# Shaping an antibody Fv against an RND transporter

Our target is an RND transporter from Pseudomonadota, or possibly one domain of it. Its site combines polar, charged loops with strands bearing hydrophobic side chains.

Target: MFRKTALPTLILTAWLSWAGMAQAAGDGHAHAHEHKPLHGGVVMEVRDMDYELVAQPALLQLYLRDHGKPADLAQASAKLTLLTGADKQEVTLQSAGDKLEARGSFKLAAGTKAVAVVTLAGKPLGTVRFVLK

Starting Fv: VH: DVQLQESGPSLVKPSQTLSLTCSVTGDSHYLITWSWIRKFPGNRLEYMGFVRLTGRTGYNPSLKSRISITRDTSKNQYYLDLNSVTTEDTATYYCANLSSGYWGQGTLVTVSA VL: DIVLTQSPATLSVTPGNSVSLSCRASQSVNNNLHWYQQKSHESPRLLIKYASTLMSGIPSRFSGSGSGTDFTLSINSVETEDFGMYFCQQSYGELDTFGGGTKLEIK

Modelled complex:
């Protein structure tokens, strides 16, 4: 049976299946997301928070909107796992104004899977799964 | 199954400070902004202000000199202090997380000599 | 402050008829406009978020439309349980605000 706690499920290597789930596990009967990207990324809603991932070969940015407005990210970070084919990269995104970001060299393709584990003020905020286009 | 409960006095005298507590139970770690709202006689709602998990606050300008919203994250409690109350502060007070639509049951506070 | 103006202030309707409630914002709030119902002696109940997304458990006779500054809550075939206050609420600005409300009452 699915466990709803984000904390104990942070087992990256045993992260079960990304497996084409179209629906966020933590949201139950949530409607399809109604928001378009504001920054040209992929948007996913998890438990009333909108997450927008902008992924470029040298730059990763994660934007959060709480009830439609930018979330306060002053004490936020994220661990982002990228899966492109057999390649796995783990990246820490740090607060940079209105987004969490990291610069580097990232292997990205259509269909790349991304898992973001977001922490805010020392507490796990959520886990969000993206599929890049 | 997040539940919110307001508590505090039901009667406050003019010029005193109204102090209310919002107690939150259930799995609420992902809810980051906590608000106080009041409903006046005549059914008007007024957004009073918020506190975020980071400690950042924002207050309705009409209340800014009198209001303080604080938190104790270890107790999962959120507090409203409203100074120098008058009879015009008589209202039902709610705590809420507006992004999720979770509201407390509300508590009526009457300000009367 | 973003001002939300609801009209009409009171709307009298016979059960079975349909109604529309208006909310107008003083500036664009994009789709960050939400609708609440509040019956006597109850807490506000979120009906619709982001202008048009119906919350789980809310009857399908409720719907929302609009964007920017003009928003509508529609109730098809009003039922006796629907009478009460309706509020719009915006979450675009730093501080949320509520409209003045529309009282839906039996004709």
């Amino acid at each position: 049976m699915f466990r709803k706690t984000a904390l104990p499920t942070l087992i990256l290597t045993a992260w079960l299946s990304w497996a084409g789930m179209a629906q966020a596990a933590g949201d139950g009967h949530a409607h399809a997301h109604e928001h378009k990207p504001l920054h040209g990324g992929v948007v996913m809603e998890v438990r009333d928070m909108d997450y927008e991932l902008v992924a470029q070969p040298a730059l990763l940015q994660l934007y959060l909107r709480d009830h439609g407005k930018p979330a306060d990210l002053a004490q936020a970070s994220a661990k982002l796992t990228l899966l492109t084919g057999a390649d796995k990269q783990e990246v820490t995104l740090q607060s940079a104004g209105d987004k969490l970001e990291a610069r580097g060299s990232f292997k990205l393709a259509a269909g790349t899977k991304a898992v973001a584990v977001v922490t805010l003020a020392g507490k796990p905020l959520g886990t969000v799964r993206f599929v890049l286009k | 199954d997040v539940q919110l409960q307001e508590s505090g006095p039901s009667l406050v005298k003019p010029s005193q400070t109204l102090s209310l507590t919002c107690s939150v139970t259930g799995d609420s770690h992902y809810l980051i902004t906590w608000s106080w709202i009041r409903k006046f006689p005549g059914n008007r709602l007024e957004y009073m202000g918020f506190v975020r998990l980071t400690g950042r606050t924002g207050y309705n300008p009409s209340l800014k000199s009198r209001i303080s919203i604080t938190r104790d994250t270890s107790k999962n409690q959120y507090y409203l202090d409203l100074n120098s109350v008058t009879t015009e502060d008589t209202a039902t007070y709610y705590c809420a997380n507006l992004s999720s639509g979770y509201w407390g049951q509300g508590t009526l506070v009457t300000v009367s000599a | 402050d973003i001002v939300l103006t609801q009209s009409p202030a009171t709307l009298s309707v016979t059960p079975g008829n349909s109604v529309s409630l208006s909310c107008r914002a003083s500036q664009s709030v994009n789709n960050n406009l939400h609708w609440y119902q509040q019956k006597s002696h109850e807490s506000p109940r979120l009906l619709i978020k982001y202008a048009s997304t119906l919350m789980s458990g809310i009857p399908s006779r409720f719907s929302g439309s609009g964007s920017g500054t003009d928003f509508t809550l529609s109730i098809n075939s009003v039922e006796t349980e629907d009478f009460g206050m309706y509020f719009c609420q915006q979450s675009y600005g730093e501080l949320d605000t509520f409209g003045g409300g529309t009282k839906l009452e039996i004709k």

Numbering is sequential along each chain. Binder residues are marked heavy or light, and all others belong to the target. Nothing here is assayed: structures and binding effects alike are a model's predictions.

At the start, both chains meet the loop from D66 to K69, while heavy CDR-H1 lies against R47, M49, L120, P124 and L125. Each mutant is built on and compared with the template, the best design so far.

## 1. Heavy Y30L

Does heavy Y30L make this binder stickier to the target?

Result: No, it is predicted to be far less sticky.

Heavy Y30, in CDR-H1, rests against R47 and L125. With leucine, the model finds no reliable binding arrangement. Leucine is hydrophobic too, but a broad aromatic ring may be better able to cover both neighbours. We keep the template.

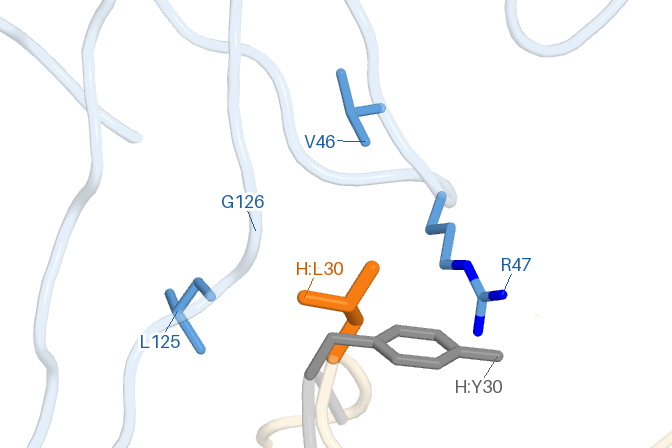
Heavy Y30L near R47 and L125, with the old side chain gray, the new one orange and target residues blue. Only one of the repeated predictions is pictured each time, with dashes for its possible hydrogen bonds; a bond that most other predictions lack is treated as absent in the text.

## 2. Light S91P

Is binding enhanced by light S91P?

Result: No, predicted binding is greatly diminished.

Light S91, in CDR-L3, touches H67 and hydrogen-bonds to its backbone, while its own backbone bonds to K69. The mutant cannot be placed with confidence. Proline lacks both the hydroxyl and the backbone NH and restricts loop shape, any of which could matter. Serine stays.

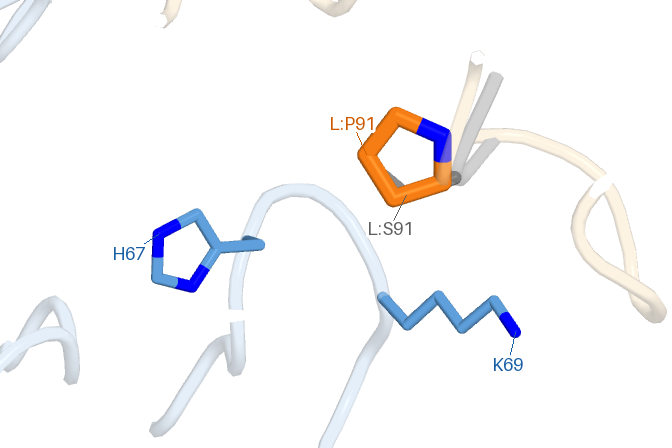
Light S91P beside H67 and K69.

## 3. Heavy S99N + light N32L

Might you tell me whether heavy S99N + light N32L makes a weaker binder?

Result: Not weaker; stronger, in fact, by prediction.

In CDR-H3, heavy S99 simply leans on H67. Asparagine's amide reaches further, hydrogen-bonding to D66 and the backbones of D48 and H67, and packing against the latter two. Neighbouring heavy S100 gains a bond to D48. In CDR-L1, light N32 only grazes G68, whereas leucine settles against it.

Both changes plausibly help, but we cannot divide the credit. This mutant becomes the template.

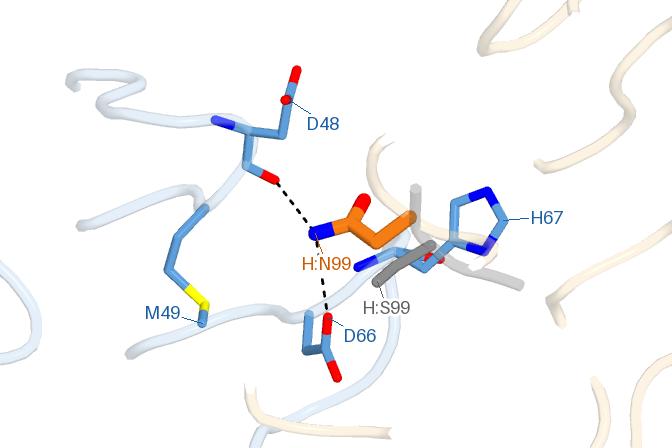
Heavy S99N among D48, M49, D66 and H67.

## 4. Heavy S100Q + light S91G

Is binding diminished in heavy S100Q + light S91G?

Result: Yes, modelled binding is sharply diminished.

Heavy S100 bonds to D48, and light S91 holds H67 and K69. No dependable complex emerges once both are replaced. Glutamine may be too long, or glycine may lose the hydroxyl bond and loosen its loop. Neither is carried forward.

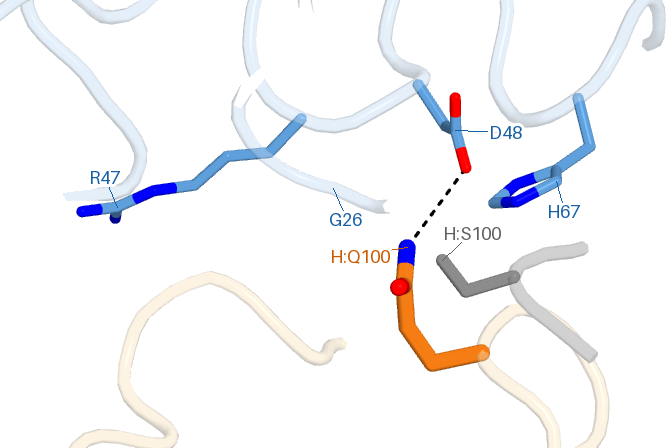
Heavy S100Q with R47, D48 and H67.

## 5. Light D96S

Does light D96S lose affinity for the target?

Result: Yes, much predicted affinity is lost.

Light D96, in CDR-L3, forms a salt bridge with K69. The mutant's position on the target is uncertain, but neutral serine cannot supply that charge pair, which suggests the bridge matters. The template stands.

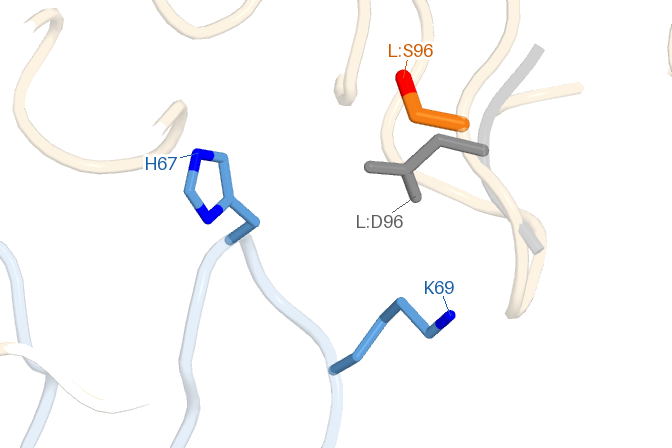
Light D96S near H67 and K69.

## 6. Heavy T54S

Does heavy T54S make the binder stickier?

Result: No, the model makes it much less sticky.

Heavy T54, in CDR-H2, nestles against D72 and Q75, hydrogen-bonding to the first and, through its backbone, to the second. Serine keeps the hydroxyl yet yields no trustworthy placement. Threonine's methyl may provide packing or orient that hydroxyl. We retain threonine.

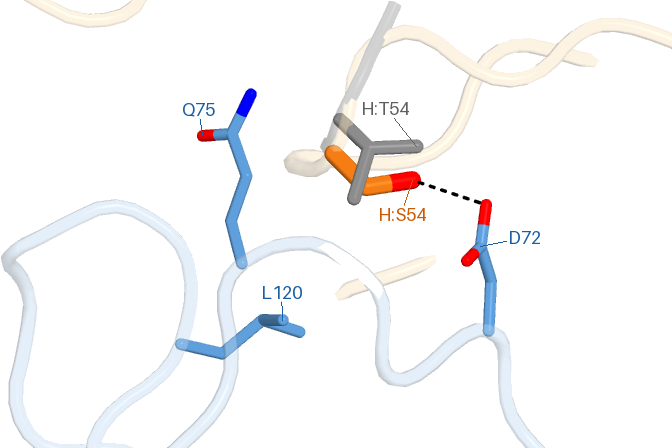
Heavy T54S with D72, Q75 and L120.

## 7. Light Y50H

Is binding enhanced by light Y50H?

Result: No, computed binding is greatly diminished.

Light Y50, in CDR-L2, lies against H67. Histidine keeps that contact and adds a bond to the H67 backbone. Despite some other gains, heavy H29 loses a bond to the P124 backbone, heavy T33 its bond to D66, and heavy T54 its packing on D72. These distant losses may outweigh the local gain. Tyrosine stays.

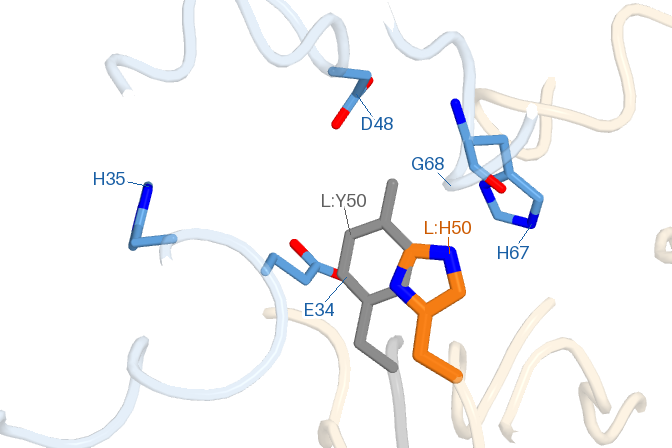
Light Y50H among E34, H35, H67 and G68.

## 8. Heavy Y30S + heavy N99S

I wonder, does heavy Y30S + heavy N99S give a weaker binder?

Result: Yes, a far weaker one is predicted.

Heavy S30 bonds to the R47 backbone but gives up the ring's packing on R47 and L125. Heavy S99 still engages D66 and H67, without asparagine's two backbone bonds. Heavy H29 also releases P124, and heavy S100 loses its bond to D48. Either serine may be too small, and we adopt neither.

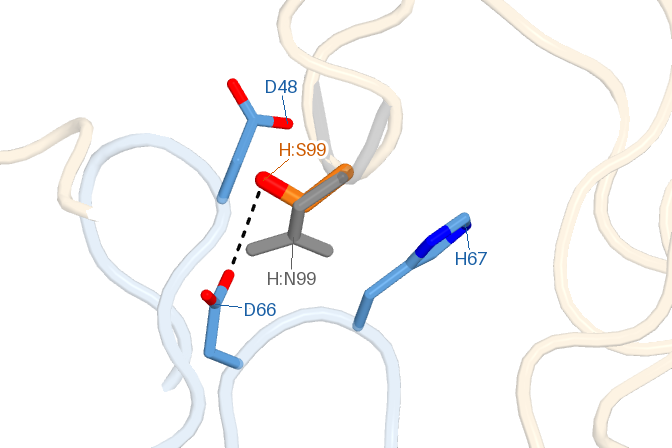
Heavy N99S near D48, D66 and H67, with the old binder laid onto the new pose.

## 9. Heavy R52Q

Is binding diminished in heavy R52Q?

Result: Yes, it is expected to fall steeply.

Heavy R52, in CDR-H2, pairs with D66 in the starting design and rests on D72 in the template. Glutamine bonds to the backbones of P70 and D72, and the binder shifts. Several contacts appear, but heavy I32 leaves D66 and heavy T54 loses its bond to Q75. Positive charge may suit this acidic neighbourhood better than extra neutral bonds. Arginine remains.

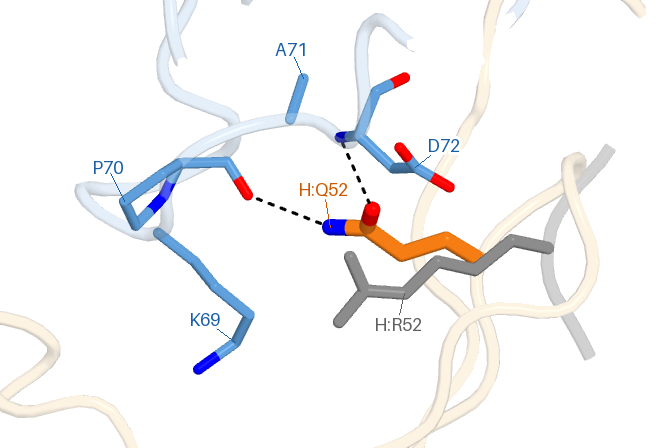
Heavy R52Q beside K69, P70, A71 and D72.

## 10. Heavy Y30H + heavy N99F

Does heavy Y30H + heavy N99F lose affinity?

Result: Yes, the computed loss is large.

The model cannot settle on a complex, so we reason from the template. Histidine offers R47 and L125 a smaller, more polar ring, and phenylalanine cannot reproduce the amide's bonds to D48, D66 and H67. Either could be responsible. The template is unchanged.

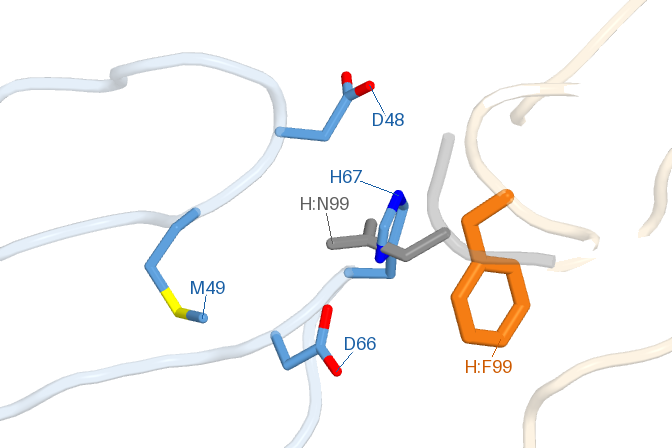
Heavy N99F among D48, M49, D66 and H67.

## 11. Heavy L98H + light K49R

Does heavy L98H + light K49R make the binder stickier?

Result: No, it is modelled as less sticky.

Heavy L98, in CDR-H3, just brushes H67, and histidine finds no lasting contact. In the framework, light R49 preserves lysine's salt bridge to D48. The binder moves, however, gaining bonds to H67 while heavy N99 loses D48 and heavy H29 its bond to P124. That trade may explain the decline, whichever replacement causes it. We keep neither.

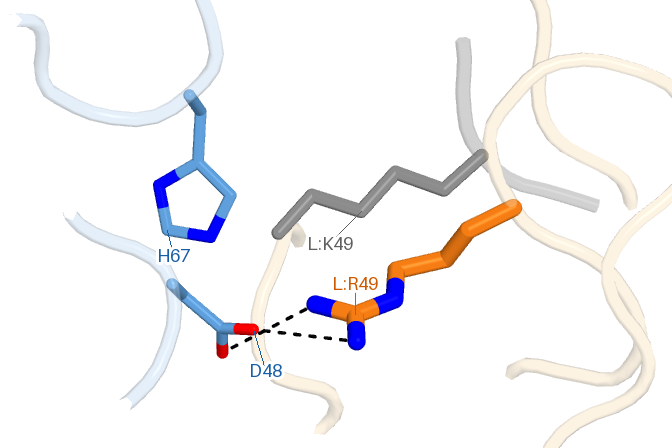
Light K49R near D48 and H67.

## 12. Light L32F

Is binding enhanced by light L32F?

Result: No, predicted binding is severely diminished.

Light L32 sits against G68, whose lack of a side chain allows a close approach. Phenylalanine leaves the binding geometry unresolved, perhaps because its rigid ring is too bulky here. Leucine stays.

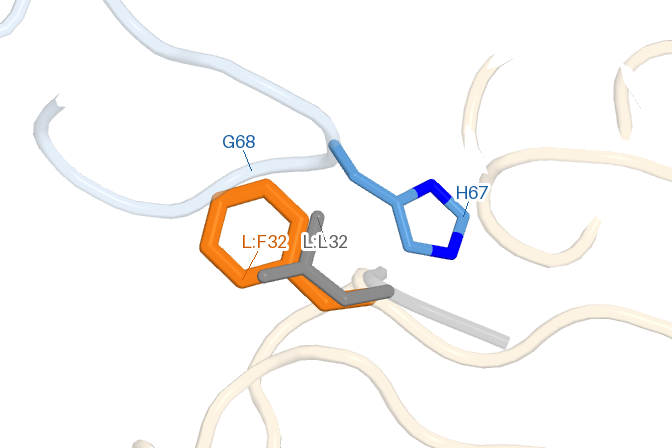
Light L32F beside H67 and G68.

## 13. Heavy H29D

Could you tell me whether heavy H29D weakens the binder?

Result: No, the prediction is actually a stronger binder.

Heavy H29, in CDR-H1, touches P124 and bonds to its backbone. Aspartate instead lies against K123, which heavy L53 now also contacts. Attraction between carboxylate and lysine is a likely reason for the gain. This mutant becomes the template.

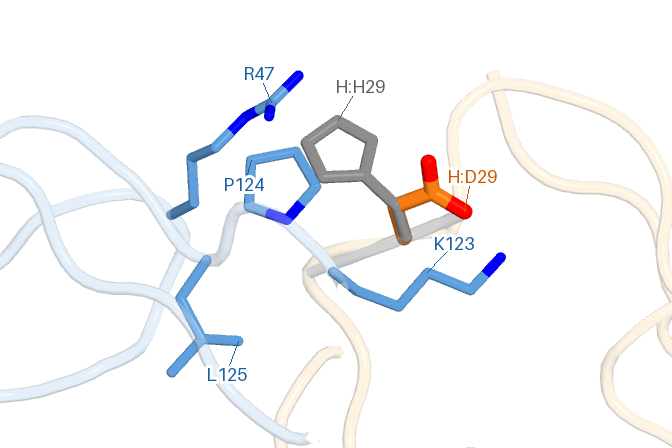
Heavy H29D with R47, K123, P124 and L125.

## 14. Light D96E

Is binding diminished in light D96E?

Result: No, modelled binding is enhanced.

Glutamate keeps the K69 salt bridge and, being one methylene longer, also touches and hydrogen-bonds to H67. Light Y50 gains packing on G68 and a bond to its backbone. Together with the serine mutant, this suggests that charge matters and reach adds to it. We carry this replacement forward.

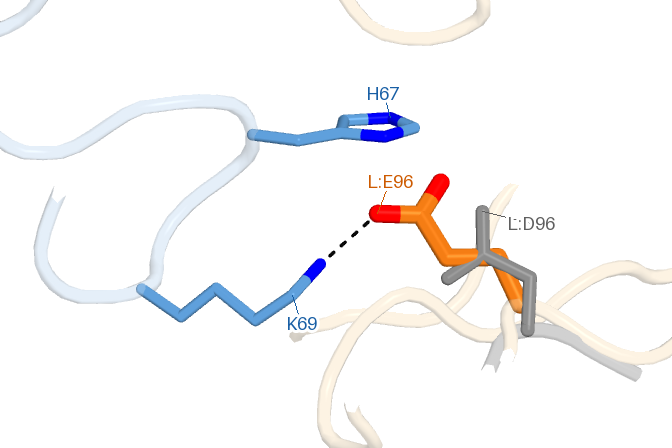
Light D96E near H67 and K69, with the old binder laid onto the new pose.

## 15. Light L32V

Does light L32V lose affinity?

Result: Yes, predicted affinity drops sharply.

The shorter valine fails to maintain leucine's contact with G68. The binder shifts, separating heavy Y30 from L125 and heavy I32 from M49, and breaking heavy T33's bond to D66. Since phenylalanine also fares badly, this position seems to need a particular size and shape. The template stands.

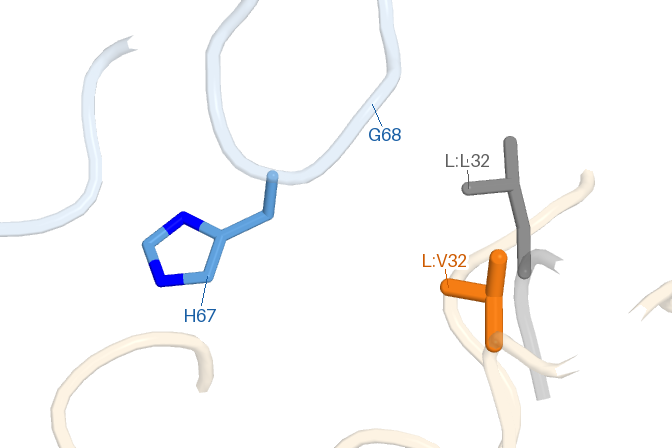
Light L32V beside H67 and G68.

## What does this target want?

The best design is mutant 14, carrying heavy H29D + heavy S99N + light N32L + light D96E. It is predicted to bind far better than the start, with a confidently modelled interface.

Final Fv: VH: DVQLQESGPSLVKPSQTLSLTCSVTGDSDYLITWSWIRKFPGNRLEYMGFVRLTGRTGYNPSLKSRISITRDTSKNQYYLDLNSVTTEDTATYYCANLNSGYWGQGTLVTVSA VL: DIVLTQSPATLSVTPGNSVSLSCRASQSVNNLLHWYQQKSHESPRLLIKYASTLMSGIPSRFSGSGSGTDFTLSINSVETEDFGMYFCQQSYGELETFGGGTKLEIK

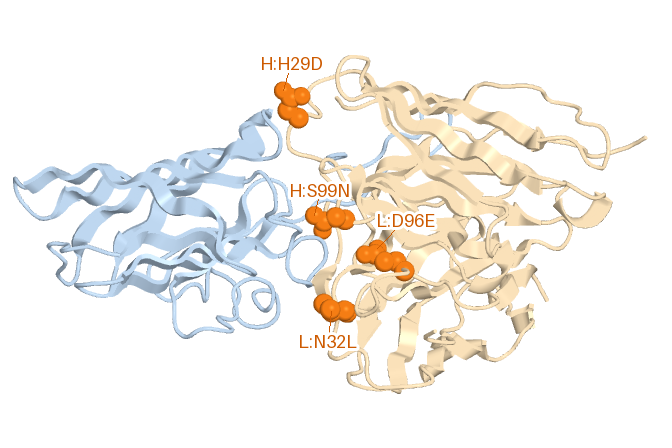
The final complex, with the target pale blue, the binder pale orange and side chains that differ from the start as orange spheres.

Around D48 and the D66 to K69 loop, the predictions favor well-fitted polar groups: an amide at heavy 99, small hydroxyls at heavy 33, heavy 100 and light 91, and a long acid at light 96. Light H34 holds H67, light K49 pairs with D48, and light L32 and light Y50 cover G68.

Toward the strands, they favor tyrosine at heavy 30, hydrophobic packing from heavy I32, and an acid at heavy 29. In the final model that acid forms a salt bridge with K123, as heavy D27 does with R47. Near D72, they prefer arginine at heavy 52 and threonine at heavy 54.

They disfavor trimming these side chains, neutralizing heavy 52 or light 96, placing proline at light 91, or exchanging light L32 for valine or phenylalanine. They also warn against accepting a new hydrogen bond at the expense of contacts elsewhere.